The target is chorismate mutase from Photodesmus.

Target sequence: MSVELNRLRDQIDVIDQQILYLLSKRFFLVKKIKAVKNRYGLSIYAPEREAMVLTSCCAEAKRLGIPIQLVRDILSRIMSESYMMK

Starting minibinder sequence: SMSLKELREKLKSLKTFEEKKAEAEKFLEELKKEGVIESYIVNRFGENGKHIRIIAYGKEKAPFEKSPLVEVHKKPDPNTGLYIFIIVLKNV

The two are predicted to dock like this:
């Protein structure tokens, strides 16, 4: 039990670090996108893009067996944080 | 019943995000009970969190009307046959 359980927990810890890294990369890219939009005088708010992200990711989540409302909650929260960043 | 414009004015009179979220969810829960929407999410939005953003999945005819300080964006969702409503209540 303890050896098998510890090995599984180590694998989850690795996945959690990968999630944090990818989230950091996503925020970095959002900052770059905002800079480009500012340079060209474009609106930062992109509801059409948000709808596309929700639609495509929820379709993939359905195929992967991930609860759809969980994906909606996570993505909407990440996008909310992205819009609050300077 | 209450419009998004009236909801926004009510939220503006509240102090904390938690109070604003609870009030918005009370409004949205009534629409859910009526079968107008199936789900909703309420978050802080905009620089310094000065807006409230609602994402709701509901019927094409959901009575979400835009106004000067209320944005409403409506898109079909092919996954569910519903519509995604992205709503921003500004400066609340």
């Amino acid at each position: 039990m303890s050896v098998e359980l510890n090995r599984l927990r180590d694998q989850i810890d690795v996945i959690d670090q990968q999630i944090l890294y990818l989230l950091s990369k996503r925020f970095f890219l959002v900052k770059k996108i905002k800079a480009v939009k500012n340079r060209y005088g474009l609106s930062i708010y992109a509801p059409e893009r948000e709808a596309m992200v929700l639609t495509s990711c929820c379709a993939e989540a359905k195929r992967l067996g991930i609860p759809i409302q969980l994906v909606r909650d996570i993505l909407s929260r990440i996008m909310s944080e992205s819009y609050m960043m300077k | 019943s209450m419009s998004l414009k009236e909801l926004r004015e009510k939220l503006k009179s509240l102090k904390t995000f938690e109070e604003k979220k609870a009030e918005a969810e009370k409004f949205l829960e009534e629409l859910k009970k009526e079968g107008v929407i199936e789900s909703y999410i309420v978050n802080r939005f905009g620089e310094n969190g000065k807006h409230i953003r609602i994402i709701a999945y509901g019927k094409e005819k959901a009575p979400f009307e835009k106004s000067p300080l209320v944005e409403v964006h409506k898109k079909p969702d092919p996954n569910t046959g519903l519509y995604i409503f992205i709503i921003v209540l500004k400066n609340v």

Every structure and binding outcome here comes from a computed prediction, not a measurement.

The binder's Arg53 forms a salt bridge with target Glu50 and a hydrogen bond to the backbone of target Ser76. Should the Arg53Lys mutant bind worse than its parent, the best design so far?

Prediction: Yes, it should bind worse, and the starting design remains the parent. The mutant cannot be placed reliably on the target. Lysine keeps the charge, so arginine's reach and branched, hydrogen-bonding tip may be what matters.

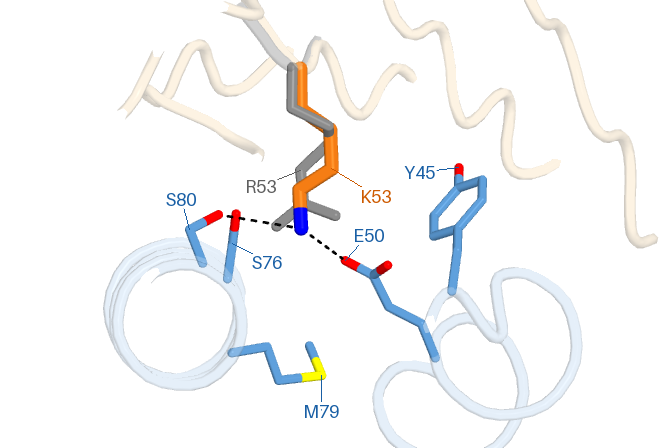
Arg53Lys near target Glu50 and Ser76, with the old side chain gray, the new one orange and target residues blue. The close-ups each come from a single predicted structure, whose polar contacts are dashed; a bond that most other predictions lack is treated as absent in the text.

Binder Tyr40 grazes target Gln69, while binder Asp77 grazes target Thr55 and Arg72. Should Tyr40His+Asp77Glu be avoided?

Prediction: Yes, computed binding drops. The modelled arrangement is too uncertain for contacts to explain why, and neither edit can be blamed alone.

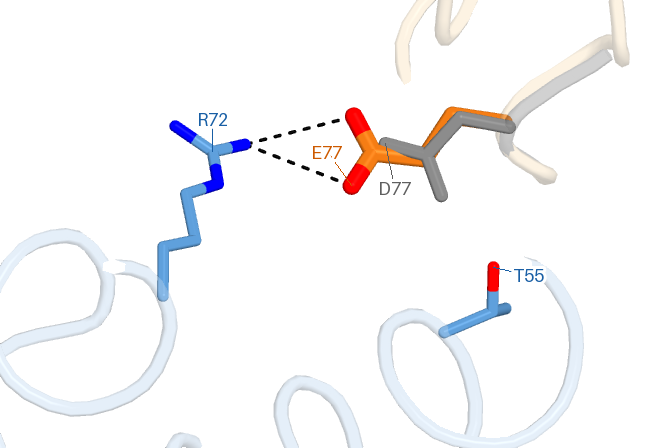
Asp77Glu beside target Thr55 and Arg72.

Ile86, on the binder's fourth strand, rests against target Pro47 and Ala51. What happens to binding with Ile86Phe?

Prediction: Modelled binding increases, and this mutant becomes the parent. The ring keeps those contacts and also reaches target Glu50 and Leu54. Fuller coverage of this helix probably outweighs the loss of binder Arg53's bond to target Ser76 and binder Ile55's contact with target Leu54.

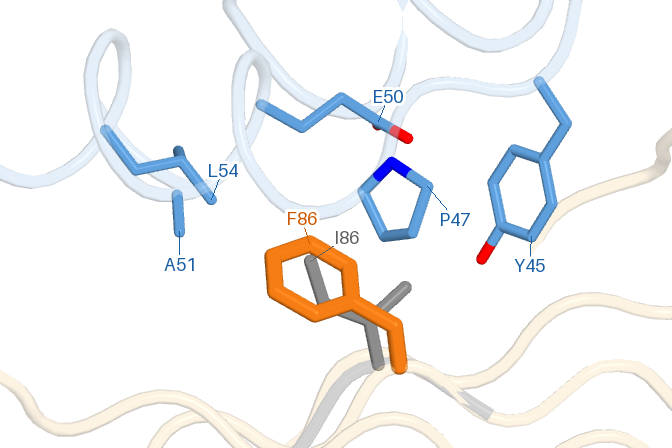
Ile86Phe among target Pro47, Glu50, Ala51 and Leu54.

Lys75, on the binder's third strand, lies against target Ala51 and forms a salt bridge with target Glu48. Is it true that Lys75Phe would impair recognition?

Prediction: Not true; recognition is expected to improve greatly, and the edit is carried forward. Phenylalanine gives up the salt bridge but covers target Pro47 as well as Glu48 and Ala51. This patch seems to reward a broad nonpolar face more than a charge pair.

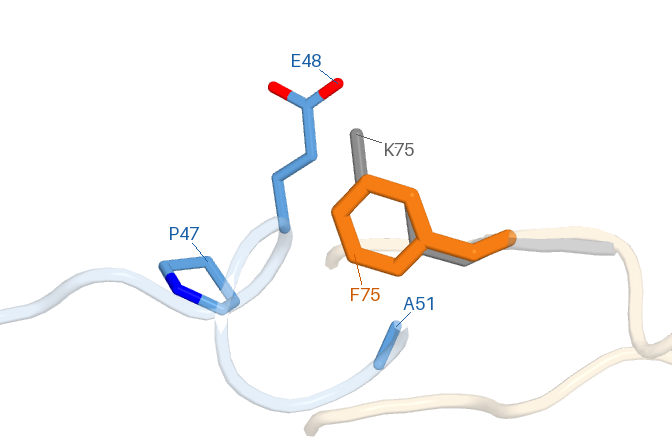
Lys75Phe beside target Pro47, Glu48 and Ala51.

The parent's Phe86 covers target Pro47, Glu50, Ala51 and Leu54. Should the Phe86Glu mutant bind less well?

Prediction: Yes, it should fall below the parent. Glutamate makes hydrogen bonds to target Tyr45 and the Ala51 backbone, but loses Leu54 and brings a negative charge close to Glu50. Repulsion and reduced packing probably cancel more than the new bonds supply.

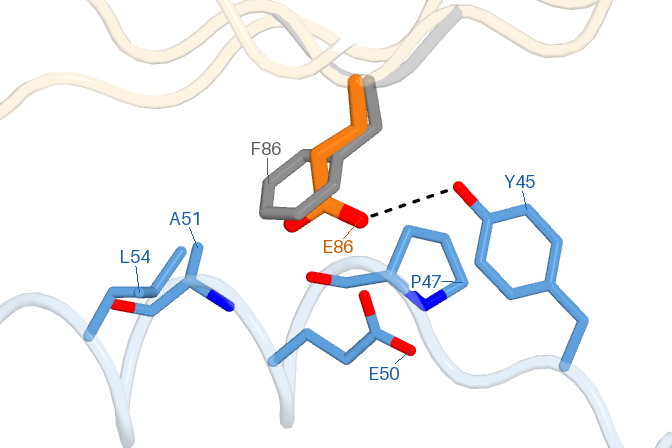
Phe86Glu with target Tyr45, Glu50, Ala51 and Leu54.

Phe86Gly removes that same binder ring from the target helix altogether. Should it be avoided?

Prediction: Yes, computed binding drops sharply, so Phe86 stays. Glycine has only a faint contact with target Tyr45. It probably leaves a gap over the helix, and its flexibility may also loosen the binder's strand.

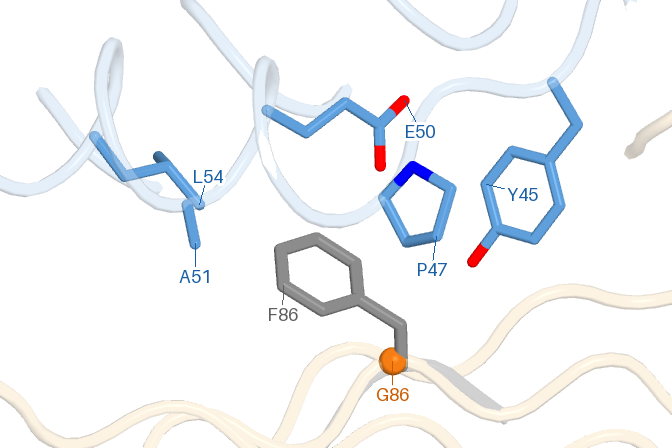
Phe86Gly with target Tyr45, Pro47, Ala51 and Leu54.

Binder Tyr40 and the binder's loop residue Asn48 only brush target Gln69 and Met84, respectively. What does Tyr40Leu+Asn48Ala do to binding?

Prediction: Expected binding stays about level, and the parent is retained. The new side chains brush the same partners, which suggests that both positions are peripheral. Binder Ser39 moves its hydrogen bond from target Arg72 to Gln69.

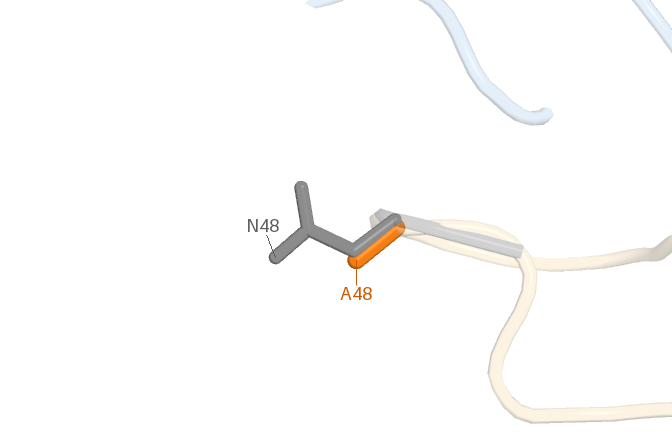
Asn48Ala, with no target residue close enough to be drawn.

Phe45, on the binder's first strand, sits against target Tyr45 and Tyr83. Phe45Glu would impair recognition: true?

Prediction: True, modelled recognition is severely impaired. Glutamate still meets target Tyr83 but loses target Tyr45, and binder Phe86 slips off target Pro47. A charged carboxylate is probably a poor substitute for a ring among these aromatic side chains.

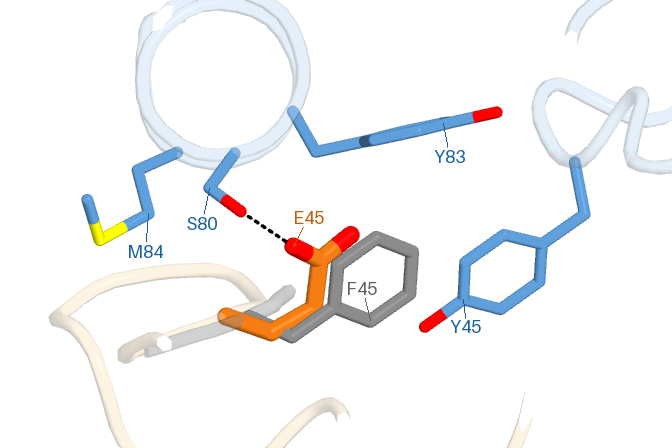
Binder edit Phe45Glu near target Tyr45 and Tyr83.

Gly49, in a binder loop, scarcely reaches target Met84. Should Gly49Val bind worse than the parent?

Prediction: Yes, weaker binding is expected. Valine does settle against target Met84, while binder Asn43 loses target Arg77, a loss also seen in a neutral mutant. The contacts do not explain the decline; the loop may need glycine's backbone freedom.

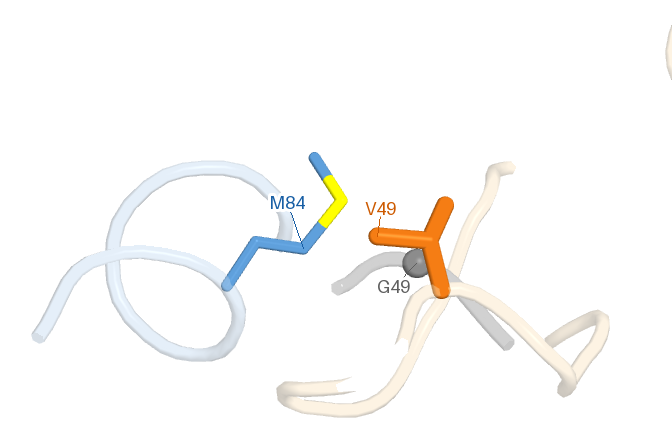
Gly49Val next to target Met84.

In the parent, Arg53 makes a hydrogen bond to target Tyr45 and a salt bridge with target Glu50, while binder Thr80 skims target Arg72. Should Arg53Met+Thr80Arg be avoided?

Prediction: Yes, computed binding falls steeply, and no dependable complex emerges. Methionine cannot form the salt bridge, and the new arginine might repel target Arg72, but the effects cannot be separated.

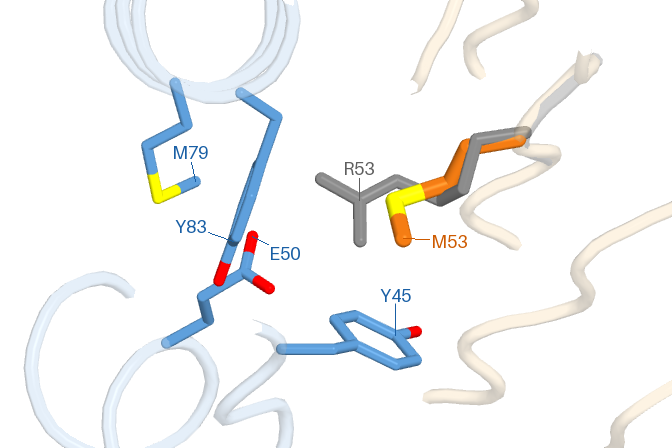
Arg53Met laid onto the parent's pose, near target Tyr45 and Glu50.

Suppose Arg53Phe alone replaces the binder's partner for target Tyr45 and Glu50. What happens to binding?

Prediction: Modelled binding decreases greatly, again without a trustworthy placement. Since neither a ring nor lysine's charge substitutes for it, arginine probably supplies a particular combination of charge and hydrogen-bond geometry.

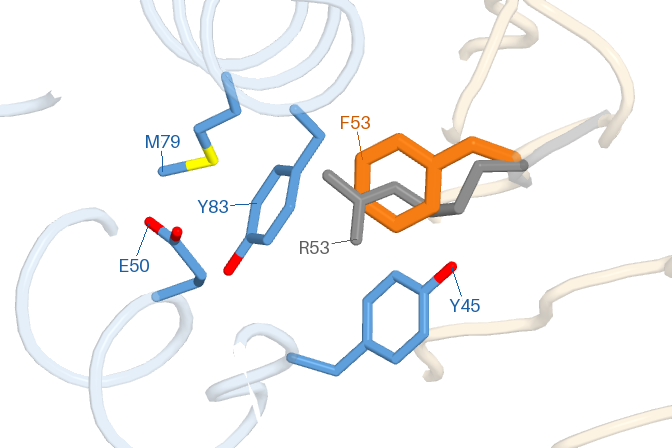
Arg53Phe among target Tyr45, Glu50, Met79 and Tyr83.

Tyr57, on the binder's second strand, leans on target Arg72. Is it true that Tyr57Gln would impair recognition?

Prediction: True, and the expected loss is large. Glutamine still touches target Arg72 and adds a hydrogen bond to it, but binder Ser39 loses its own bond there and binder Pro78 leaves target Thr55. A flat ring may support the arginine better than a flexible amide does.

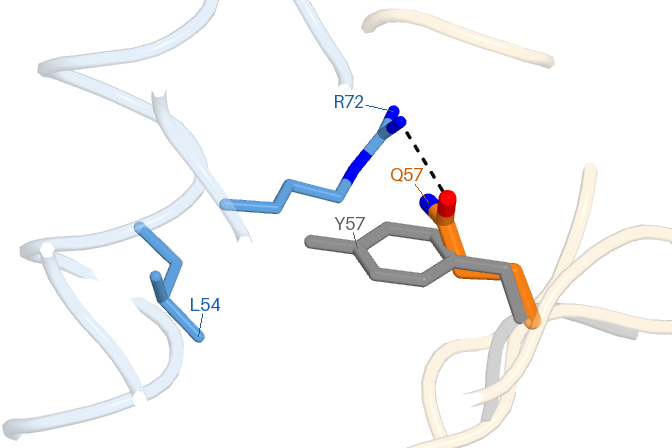
Tyr57Gln beside target Leu54 and Arg72.

Asn43, on the binder's first strand, contacts target Arg77 and Ser80. Should the Asn43Val mutant bind worse than the parent?

Prediction: Yes, it is computed to bind worse. Valine keeps only target Ser80, and neighboring binder Arg44 loses its backbone hydrogen bond to that serine. Gains elsewhere, including a salt bridge from binder Glu38 to target Arg72, do not compensate. This polar stretch of helix seems to prefer an amide.

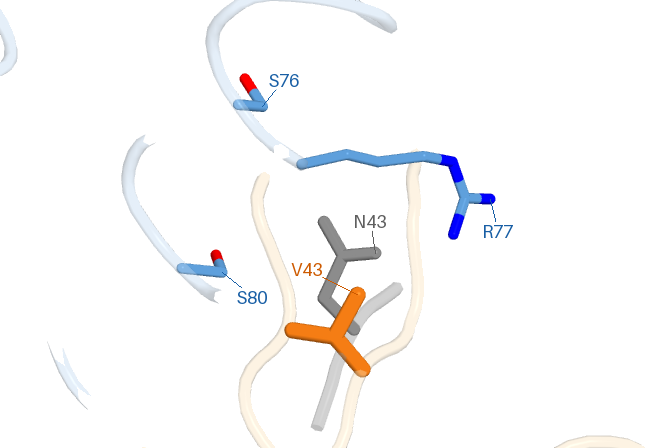
Asn43Val facing target Ser76, Arg77 and Ser80.

Binder Phe75 covers target Pro47, Glu48 and Ala51. Should Phe75Tyr be avoided?

Prediction: Not necessarily; it is about neutral in the model, and the parent keeps Phe75. Tyrosine preserves the packing and adds a hydrogen bond to the backbone of target Glu48. The ring apparently does the work, with the new bond perhaps just replacing one to water.

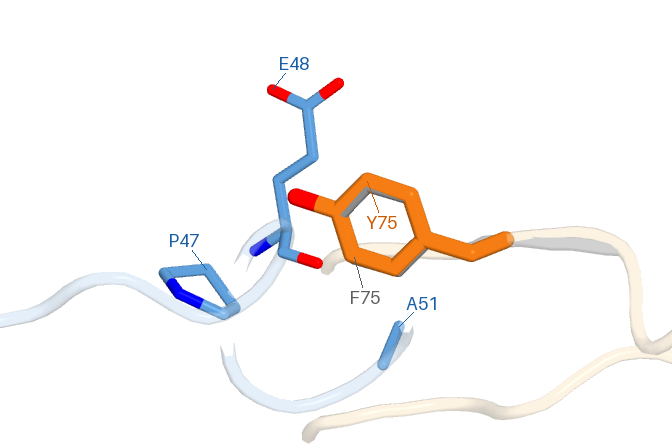
Phe75Tyr beside target Pro47, Glu48 and Ala51.

Tyr57Glu puts an acid where the binder's ring meets target Arg72. What happens to binding?

Prediction: Expected binding decreases sharply. Binder Glu57 and Asp77 both form salt bridges with target Arg72, but binder Ser39 loses its bond to it and binder Ile84 leaves target Ala51. As with glutamine, polar attraction seems unable to replace the ring's packing.

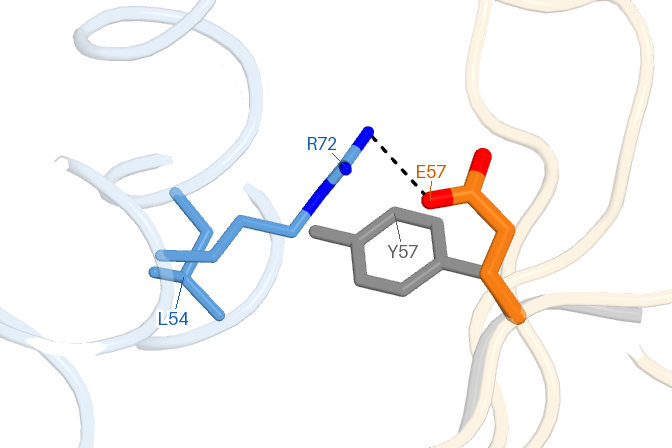
Tyr57Glu near target Leu54 and Arg72.

Binder Ile41 touches target Arg72 and Ser76; binder Arg44 touches target Met84 and bonds through its own backbone to target Ser80. Ile41Val+Arg44His would impair recognition: true?

Prediction: Not true; modelled recognition holds roughly steady, and the parent is unchanged. Valine meets target Asp73 and Ser76, while histidine preserves the arginine's contacts. A backbone hydrogen bond needs no particular side chain, which may help explain the tolerance.

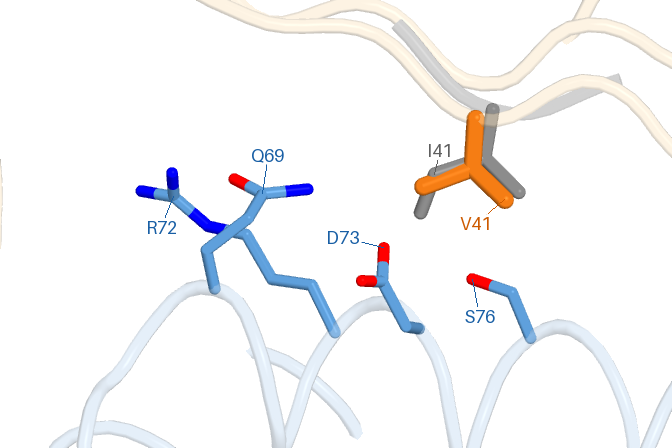
Ile41Val with target Arg72, Asp73 and Ser76.

Binder Ile41 and Tyr57 both contact target Arg72, and the isoleucine also meets target Ser76. Should Ile41Thr+Tyr57Trp bind worse than the parent?

Prediction: No, it is expected to bind better, and both edits pass into the new parent. Threonine makes a hydrogen bond to target Ser76, and tryptophan spans target Leu54 and Arg72. Binder Glu38 gains a salt bridge with target Arg72, binder Ser39 a bond to target Gln69, and binder Ile55 a contact with target Leu54. The hydroxyl and the larger ring may both help, but neither is tested alone.

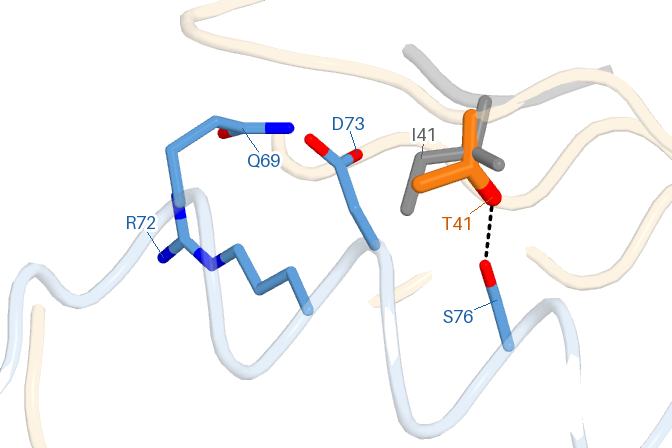
Ile41Thr with target Gln69, Arg72, Asp73 and Ser76.

Binder Trp57 now lies across target Leu54 and Arg72, and binder Phe75 across target Pro47, Glu48 and Ala51. Should Trp57Glu+Phe75Tyr be avoided?

Prediction: Yes, computed binding drops a long way. Glutamate pairs with target Arg72 but loses Leu54, and binder Glu38 loses its salt bridge. Tyrosine keeps its ring's contacts and again bonds to the target Glu48 backbone. In the earlier parent, Phe75Tyr was neutral and glutamate at 57 was very costly, so losing tryptophan is the likely cause.

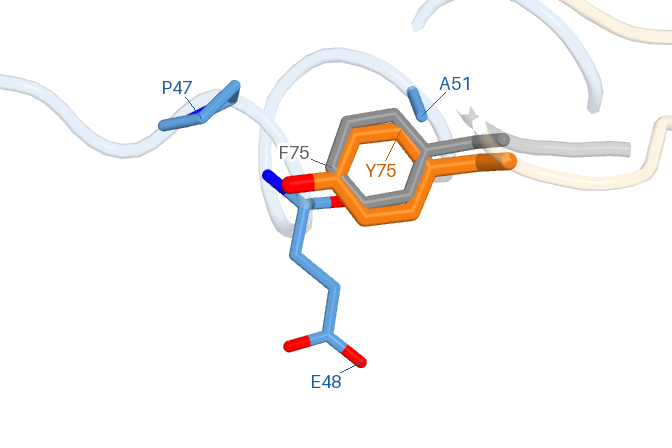
Phe75Tyr in the double mutant, near target Pro47, Glu48 and Ala51.

In this parent, Asn43 makes a hydrogen bond to target Ser76 and touches target Arg77 and Ser80. What happens to binding if Asn43Leu is introduced?

Prediction: Modelled binding decreases greatly, and the edit is not kept. Leucine touches the same residues but cannot make the hydrogen bond, and binder Thr41 shifts its own bond from target Ser76 to Asp73. Together with the valine result, this suggests that the site needs a small polar side chain.

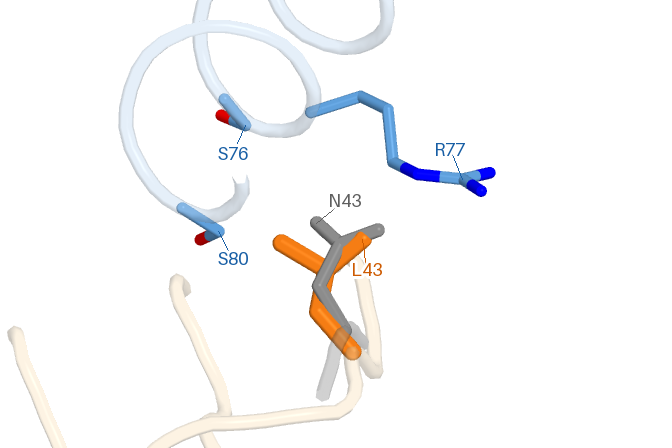
Asn43Leu facing target Ser76, Arg77 and Ser80.

Which design comes out best overall?

It carries Ile41Thr+Tyr57Trp+Lys75Phe+Ile86Phe and is predicted to bind far better than the start, with a confidently modelled interface.

Final sequence: SMSLKELREKLKSLKTFEEKKAEAEKFLEELKKEGVIESYTVNRFGENGKHIRIIAWGKEKAPFEKSPLVEVHKFPDPNTGLYIFFIVLKNV

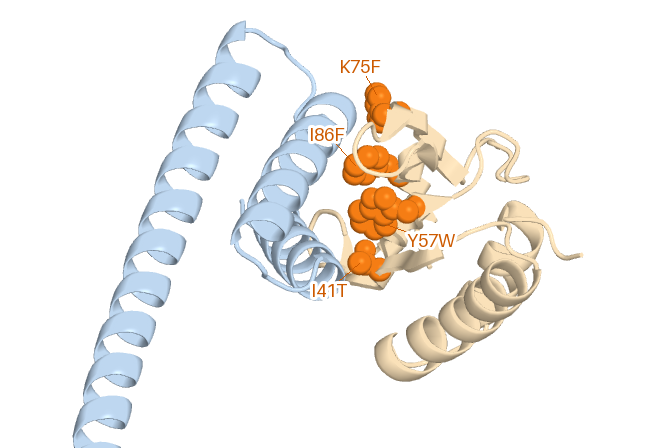
The final complex, with the target pale blue, the binder pale orange and side chains that differ from the start as orange spheres.

What does this target want from a binder?

The predictions favor a sheet that lays aromatic rings against the target's helices. Binder position 75 suits phenylalanine or tyrosine over target Pro47, Glu48 and Ala51, and binder 86 suits phenylalanine reaching on to target Leu54. Binder 57 needs a ring against target Arg72, with tryptophan faring best when accompanied by threonine at binder 41. Binder Phe45 is best kept against target Tyr45 and Tyr83.

They also favor specific polar partners: binder Arg53 for target Glu50, and binder Asn43 along target Ser76, Arg77 and Ser80. Binder positions 40, 44 and 48 look more forgiving, though they were changed only in paired edits.

The predictions argue against acids at binder 45, 57 or 86, glutamine at 57, glycine at 86, valine at 49, aliphatic residues at 43 and replacing Arg53. In these models, a new salt bridge or hydrogen bond does not repay the loss of a well-placed ring.